Engineer: The site on small ribosomal subunit protein uS8 mixes lysine-rich helices with loops full of amides, so an antibody must satisfy both charges and hydrogen-bonding groups. We start from an Fv, numbered sequentially along each chain.

Target: MITDPIANVVCQINNAIRVKQKEATFYSSKVIKSILQIFEDEGYIEGFVHKTSETGISVATVFFKYKDGVSAIRGIKRVSKPGYRVYCKAKNLPIVMNGMGTAIISTNQNVMGEKESRKLNLGGEVLLHIW

Starting Fv: VH: EVQLVQSGPELKKPGASVKVSCKASGYDFTDSNMNWVRQAPGQGLEWMGWINPGTGETTYADDFKGRFVFSLDTSVSTAYLQISSLKAEDTAVYYCERRSDFDNWGQGTLVTVSS VL: DIQVTQSPSSLSASVGDRVTITCITSTDVIVGLNWYQQKPGKVPKLLISGADKLQPGVPSRFSGSGSGTDFTLTISSLQPEDVATYYCLQNFHPLSTFGQGTKVEIK

A model of the two together, with the target as the first chain:
Amino acid sequence: MITDPIANVVCQINNAIRVKQKEATFYSSKVIKSILQIFEDEGYIEGFVHKTSETGISVATVFFKYKDGVSAIRGIKRVSKPGYRVYCKAKNLPIVMNGMGTAIISTNQNVMGEKESRKLNLGGEVLLHIW
Amino acid sequence: EVQLVQSGPELKKPGASVKVSCKASGYDFTDSNMNWVRQAPGQGLEWMGWINPGTGETTYADDFKGRFVFSLDTSVSTAYLQISSLKAEDTAVYYCERRSDFDNWGQGTLVTVSS
Amino acid sequence: DIQVTQSPSSLSASVGDRVTITCITSTDVIVGLNWYQQKPGKVPKLLISGADKLQPGVPSRFSGSGSGTDFTLTISSLQPEDVATYYCLQNFHPLSTFGQGTKVEIK
């Protein structure tokens, strides 16, 4: 049983880019689909495919972006965890790599990057950093 | 208790200007964006945009770029909507809305534009 | 600009009926969709944020679902006090758009 599905995705992505895989497949969810959509929109991945089986199990395949053998994802880190949740107010939103990276925030309005969350003056749970 | 208290109804002629106020209390005024929403008589809600009281940044929906200006006086925790060159089609109730972890609405201000 | 199509524009149902209202967005808004209730002569009230997050004090007969482009508000058992116009709002940064509204009446 996966107790932190987001941490599993972070681990799978880290492992895949370390060995320069073209794609990775892992269990997904609505939250993970939302995170992957932001990764695509921010240019960290080429894209992804999300499928849900007739039993309700969701799987995602991510297609990684490389240039000259270097991943568009330089790093990815789980922040909020089931055993230790991390929340922040809009005024305390994290800045990843001096603005060169992205924190993914789960607000009460939507899941978004920290720049968008700051503009909307919304806080929330800090799911992960990517850079 | 959070309250947003708006200024009273306005009756104006075409070509005039109006300034609607929205006074906030019960929270730190700079911690939430203030949205403005229009509702013409018998019509639906239209989102006009927001102003960030911490930064002064504004965003306007396309239909509200130009004659509609959001502003603030943070010393009295008040947001303003100014409409210039009023047209008959501007006749509507104008709401302020605090959008945060909680949602708060002003009581609405009826602006009537009539010859 | 993201277009929002809300349906139906009106409906009439009996007390106890299950009522479903839909909103479809022109582009993927992730879960950025809110539902509001406006009773006759009253200011609007947020019922549901982030597609499915029920607001404090809102009766549990209200629920929201959906993600991406297709969203649904459900009233599991319509009550007389639920007579109102319901609006969805897409809230994908930086712009928002209300649906045109759904008027719910008791027949």
């Amino acid at each position: 049983m996966i107790t932190d599905p987001i941490a599993n995705v972070v681990c799978q992505i880290n492992n895949a880019i370390r060995v320069k895989q073209k794609e990775a497949t892992f269990y997904s969810s609505k939250v993970i689909k939302s995170i992957l959509q932001i990764f695509e929109d921010e240019g960290y991945i080429e894209g992804f495919v999300h499928k849900t089986s007739e039993t309700g199990i969701s799987v995602a395949t991510v297609f990684f972006k490389y240039k000259d053998g270097v991943s568009a994802i330089r790093g990815i880190k789980r922040v909020s965890k089931p055993g230790y949740r991390v929340y922040c107010k809009a005024k305390n939103l994290p800045i990843v790599m001096n603005g060169m990276g992205t924190a993914i925030i789960s607000t009460n309005q939507n899941v978004m990057g920290e720049k968008e969350s700051r503009k909307l003056n919304l806080g929330g749970e800090v799911l992960l950093h990517i850079w | 208790e959070v309250q947003l208290v708006q200024s009273g109804p306005e009756l104006k002629k075409p070509g005039a200007s109006v300034k609607v106020s929205c006074k906030a209390s019960g929270y730190d005024f700079t911690d939430s964006n203030m949205n403005w929403v229009r509702q013409a008589p018998g019509q639906g809600l239209e989102w006009m945009g927001w102003i960030n009281p911490g930064t002064g940044e504004t965003t306007y929906a396309d239909d509200f770029k130009g004659r509609f200006v959001f502003s603030l006086d943070t010393s009295v925790s008040t947001a303003y909507l100014q409409i210039s060159s009023l047209k008959a089609e501007d006749t509507a109730v104008y709401y302020c809305e605090r959008r945060s972890d909680f949602d708060n609405w002003g009581q609405g201000t009826l602006v009537t534009v009539s010859s | 600009d993201i277009q929002v199509t809300q349906s139906p524009s009106s409906l009439s149902a009996s007390v106890g009926d299950r009522v479903t209202i839909t909103c479809i967005t022109s582009t993927d808004v992730i879960v950025g969709l809110n539902w509001y209730q406006q009773k006759p002569g009253k200011v609007p009230k947020l019922l549901i944020s982030g597609a499915d997050k029920l607001q404090p004090g809102v009766p549990s007969r209200f629920s929201g679902s959906g993600s991406g482009t297709d969203f649904t508000l459900t009233i599991s058992s319509l009550q007389p006090e639920d007579v109102a116009t319901y609006y969805c709002l897409q809230n994908f940064h930086p712009l928002s758009t209300f649906g045109q509204g759904t008027k719910v009446e008791i027949k």

What does VH D31Y do?

Analyst: All structures and binding effects here are predicted by computation, not measured. VH D31 only grazes target N121. Tyrosine is predicted to be strongly deleterious, and no reliable pose emerges. Losing a negative charge near target K91, or adding a bulky ring, could be responsible.

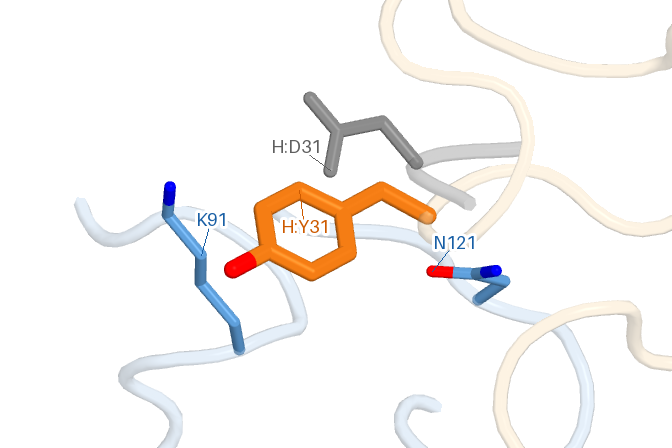
VH D31Y overlaid on the parent's pose near target K91 and N121, with the old side chain gray, the new one orange and target residues blue. Here and below, any dashes link polar atoms that lie close in one sampled model; the description keeps to bonds found in a majority of the models.

Engineer: What about VH N52R with VL D28P and V29A?

Analyst: VH N52 brushes target R118, K119 and N121. VL D28 skims target Q37, and the VL V29 backbone hydrogen-bonds to target N110. This candidate is far inferior by the score, with no dependable pose. Arginine may be repelled by the basic residues, though proline could also distort CDR-L1.

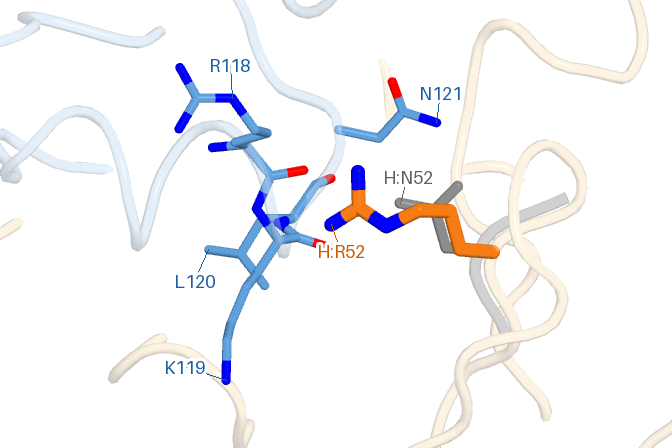
VH N52R overlaid on the parent's pose beside target R118, K119 and N121.

Engineer: And VL G32Y, K53A and H93Y?

Analyst: The VL G32 backbone bonds to target N110. VL K53 bonds to the target T107 backbone and rests against N108, while VL H93 lies against target E116 and L120. Binding is predicted to be much worse, and the placement is uncertain. A ring replacing glycine might crowd the target loop.

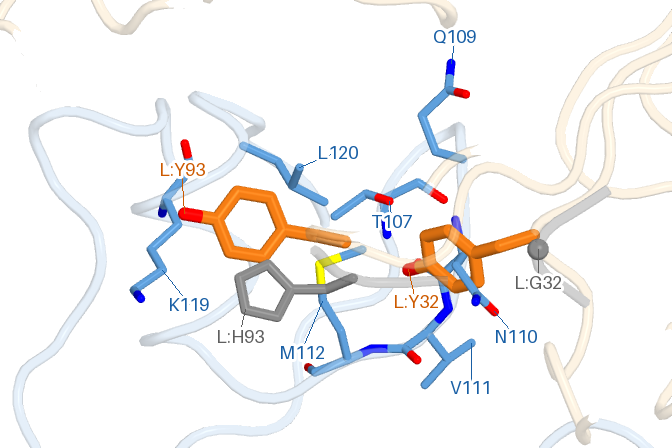
VL G32Y and H93Y overlaid on the parent's pose near target N110 and L120.

Engineer: How do VH T30S, VL S49R and VL F92L fare?

Analyst: VH T30 bonds through its backbone to target N121, framework residue VL S49 bonds to the target N108 backbone, and VL F92 grazes target N110. By the model, this Fv is much less likely to bind. Without a trustworthy pose, the cause is unclear.

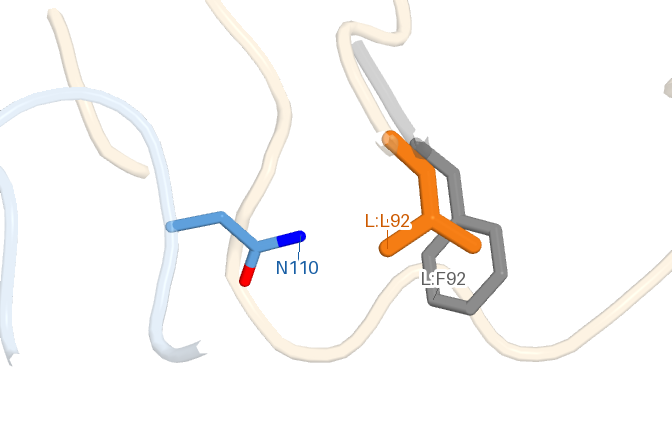
VL F92L overlaid on the parent's pose beside target N110.

Engineer: Suppose we combine VL N34F, K53R and H93E?

Analyst: VL N34 hydrogen-bonds to target Q109, VL K53 meets target T107 and N108, and VL H93 meets target E116 and L120. The set is predicted to be highly deleterious and yields no convincing complex. Phenylalanine cannot keep the Q109 bond, and glutamate may repel E116.

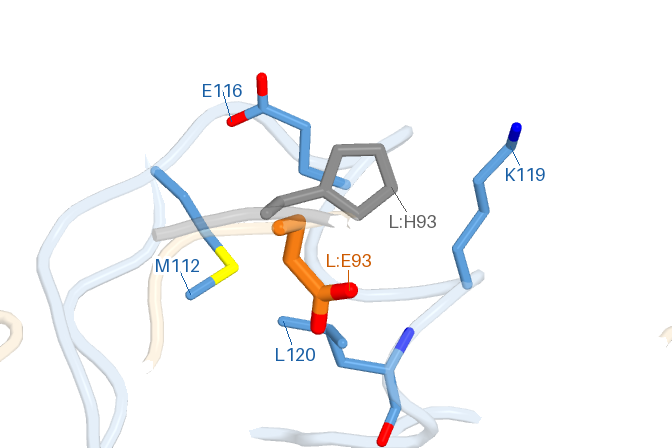
VL H93E overlaid on the parent's pose near target E116, K119 and L120.

Engineer: What of VH T30S and G54N with VL P94G?

Analyst: VH T30 has its backbone bond to target N121, and the other two lack steady contacts. The candidate is superior by the score and becomes the parent. VH S30 keeps that bond and adds one to target K91. VH N54 brushes target N121, and VL G94 brushes target E116 and L120. Elsewhere, VH D31 forms a salt bridge with target K91, VH N33 bonds to the target L120 backbone, and VH E57 settles against target K119. The richer polar network probably helps, but no single mutation can take the credit.

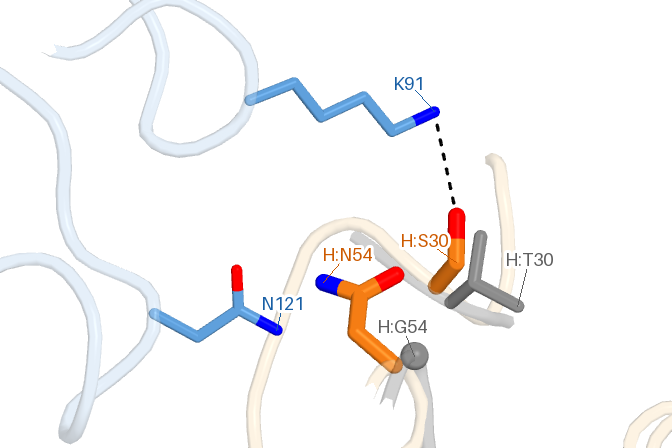
VH T30S and G54N with target K91 and N121.

Engineer: How does it respond to VH D103Y with VL V31I and S96T?

Analyst: Only VL V31 has steady contact, lying against target N110 and bonding to it through the backbone. The model predicts far worse binding and cannot place the Fv reliably. The contacts do not explain so large a drop.

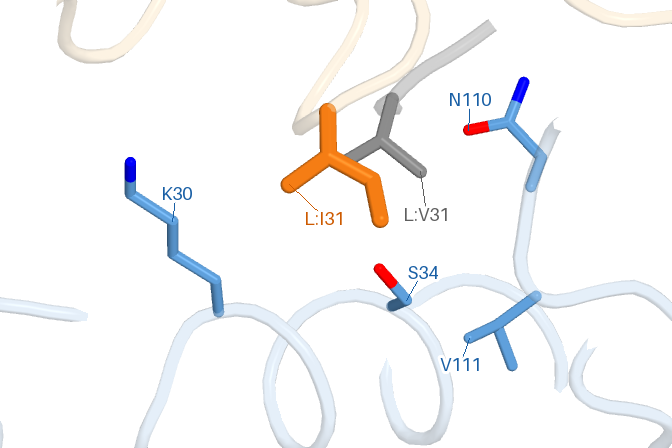
VL V31I near target K30, S34 and N110.

Engineer: What happens with VH D31N, S32Q and N33Y?

Analyst: VH D31 pairs with target K91, and VH S32 skims target N121. VH N33 nestles against target L120 and N121, bonding to N121 and the backbones of K119 and L120. The result is greatly inferior by the score, with no settled pose. Tyrosine probably cannot reproduce that compact network, and the D31 charge goes too.

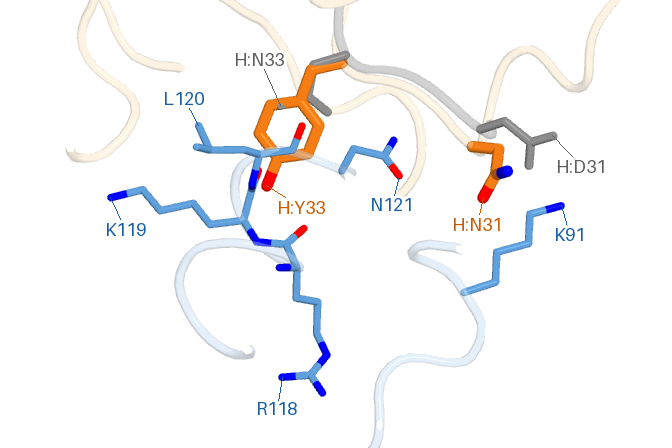
VH N33Y and D31N overlaid on the parent's pose near target K91, L120 and N121.

Engineer: And VH D28N, N33S and N52F?

Analyst: In this parent, VH D28 also forms a salt bridge with target K91. VH N33 holds the same network, and VH N52 bonds to the target K119 backbone. Binding becomes far less likely, by the model, and the pose is unresolved. Serine may be too short for the network, while the other mutations remove a charge and a bonding amide.

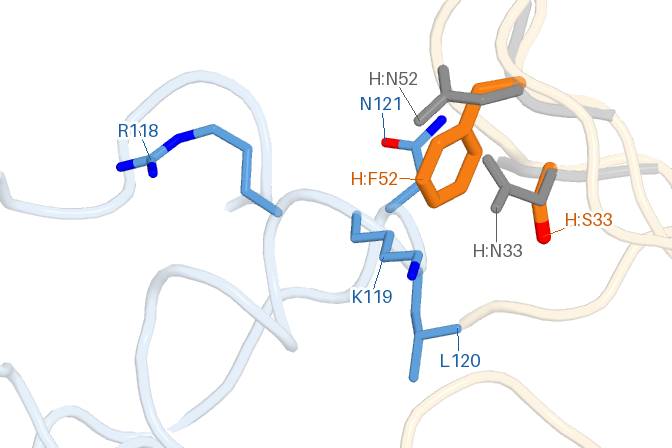
VH N33S and N52F overlaid on the parent's pose near target K119, L120 and N121.

Engineer: Where do VH S30D, D31L and D101H lead?

Analyst: VH S30 bonds to target K91 and N121, VH D31 pairs with K91, and the VH D101 backbone bonds to target N108. Together the mutations are predicted to be severely deleterious, leaving no credible pose. Shifting the acid by one position may not replace the salt bridge, although histidine could also disturb CDR-H3.

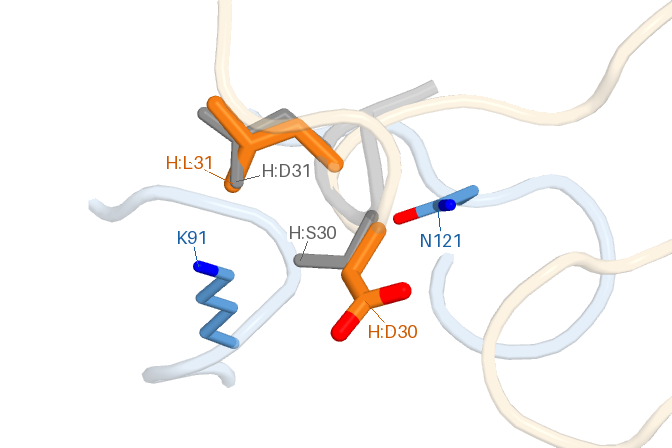
VH D31L and S30D overlaid on the parent's pose near target K91 and N121.

Engineer: What about VL H93K alone?

Analyst: VL H93 now bonds to target E116 through both side chain and backbone. Lysine is predicted to be beneficial, so it is carried forward. Only the backbone bond remains, and VH N33 loses its bond to target L120. These contacts do not explain the gain, but a positive charge plausibly suits the nearby target acids D41 and E116.

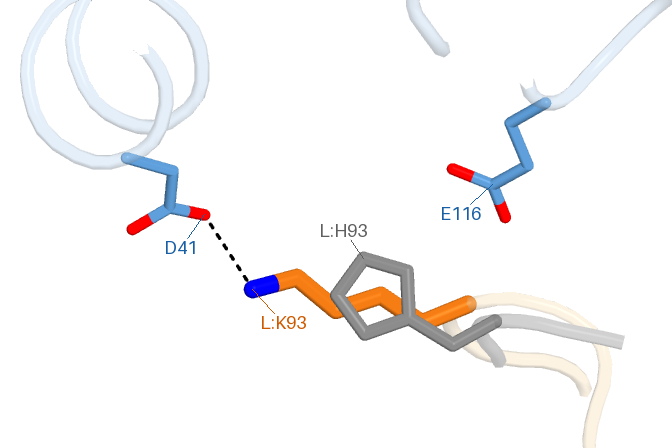
VL H93K with target D41 and E116.

Engineer: And VH S100G with VL S49R and N91L?

Analyst: VH S100 and VL S49 both hydrogen-bond to target N108, and VL N91 bonds to target Q109 and N110. This candidate is predicted to bind better and takes over as parent. VH G100 keeps the backbone bond, VL R49 lies against N108, and VL L91 only grazes Q109 and N110. VH N33 regains its target L120 bond, and VL I30 reaches target K33. However, VH R99, VH D101 and VL V29 lose their contacts with target Q109, N108 and N110, respectively. The Fv may be reseating, though the cause is not isolated. Both S49R and T30S belonged to the earlier F92L candidate, so its mutations are not all harmful in every setting.

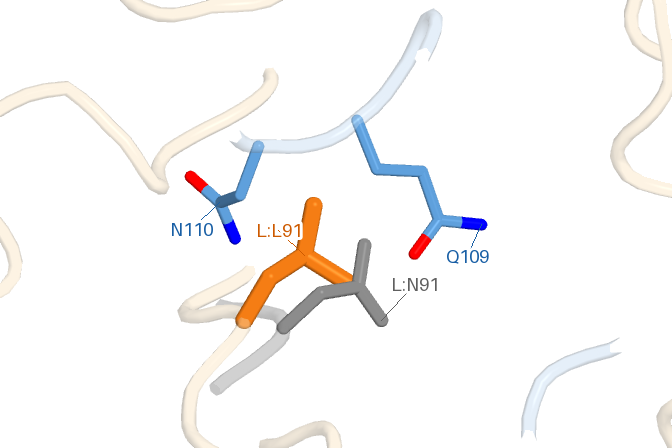
VL N91L beside target Q109 and N110.

Engineer: How about VH D31G and E57D with VL I30V?

Analyst: VH D31 now just brushes target K91 and N121. VH E57 lies along target K119 in a salt bridge, and VL I30 rests on target K33 and S34. The candidate is inferior by the score. VH G31 grazes only N121, VH D57 has no steady contact, and VL V30 skims target K30, S34 and N110. VL V29 recovers its N110 bond, but the shorter side chains apparently lack reach.

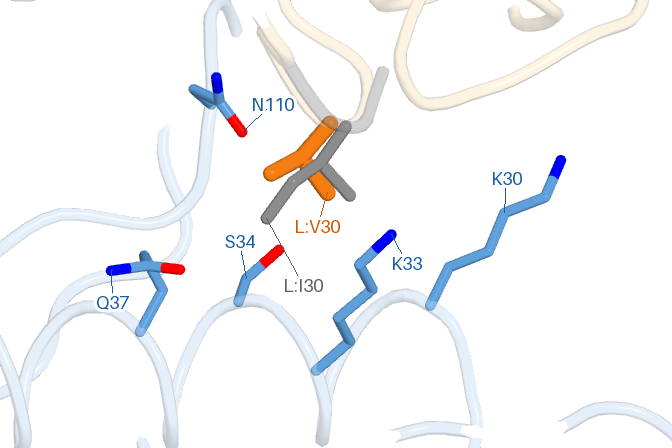
VL I30V near target K30, K33, S34 and N110.

Engineer: What do VH M34I, VL V29T and VL V31N do?

Analyst: VH M34 has no steady contact, VL V29 grazes target N110, and VL V31 now sits against target K30. By the model, this version is less likely to bind. VH I34 and VL T29 make no lasting contact, and VL N31 merely brushes target K30 and Q109. Looser packing against lysine's hydrocarbon stem may outweigh a new bond from VH N52 to the target R118 backbone.

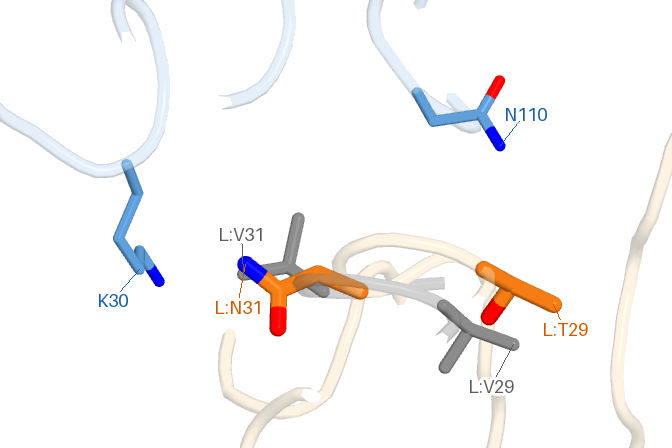
VL V31N and V29T near target K30 and N110.

Engineer: Which design comes out best?

Analyst: The one carrying VH T30S, G54N and S100G with VL S49R, N91L, H93K and P94G. It is predicted to bind far better than the start, with a confidently modelled interface.

Final Fv: VH: EVQLVQSGPELKKPGASVKVSCKASGYDFSDSNMNWVRQAPGQGLEWMGWINPNTGETTYADDFKGRFVFSLDTSVSTAYLQISSLKAEDTAVYYCERRGDFDNWGQGTLVTVSS VL: DIQVTQSPSSLSASVGDRVTITCITSTDVIVGLNWYQQKPGKVPKLLIRGADKLQPGVPSRFSGSGSGTDFTLTISSLQPEDVATYYCLQLFKGLSTFGQGTKVEIK

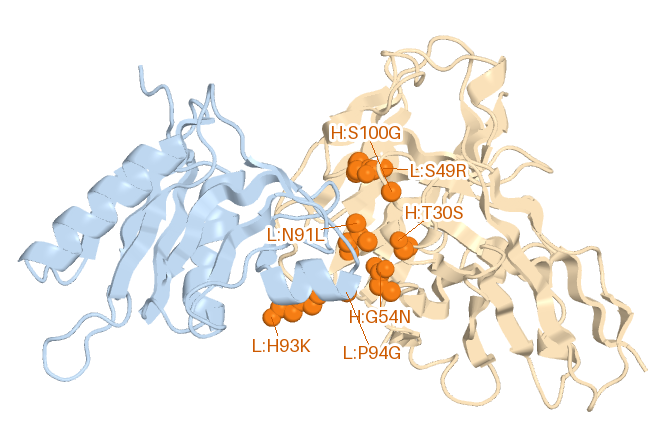
The final complex, with the target pale blue, the Fv pale orange and side chains that differ from the start as orange spheres.

Engineer: So what does this target want?

Analyst: The predictions favor compact polar side chains at VH S30, N33, N52 and N54, bonding to target K91 and the K119 to N121 stretch, with VH W50 covering target K119 and L120. They favor complementary charges: in the final model, VH E57 pairs with target K119, VL D28 with K33, VL D52 with K30, and VL K93 with D41. Aliphatic VL I30 and V31 lie against the target helix spanning K30 to S34, while VL R49 and the VH G100 backbone hold target N108.

They disfavor tyrosine at VH D31. Less certainly, since these mutations came in groups, they argue against replacing VH N33 or N52, shortening VH E57 or VL I30, and making VL V31 polar.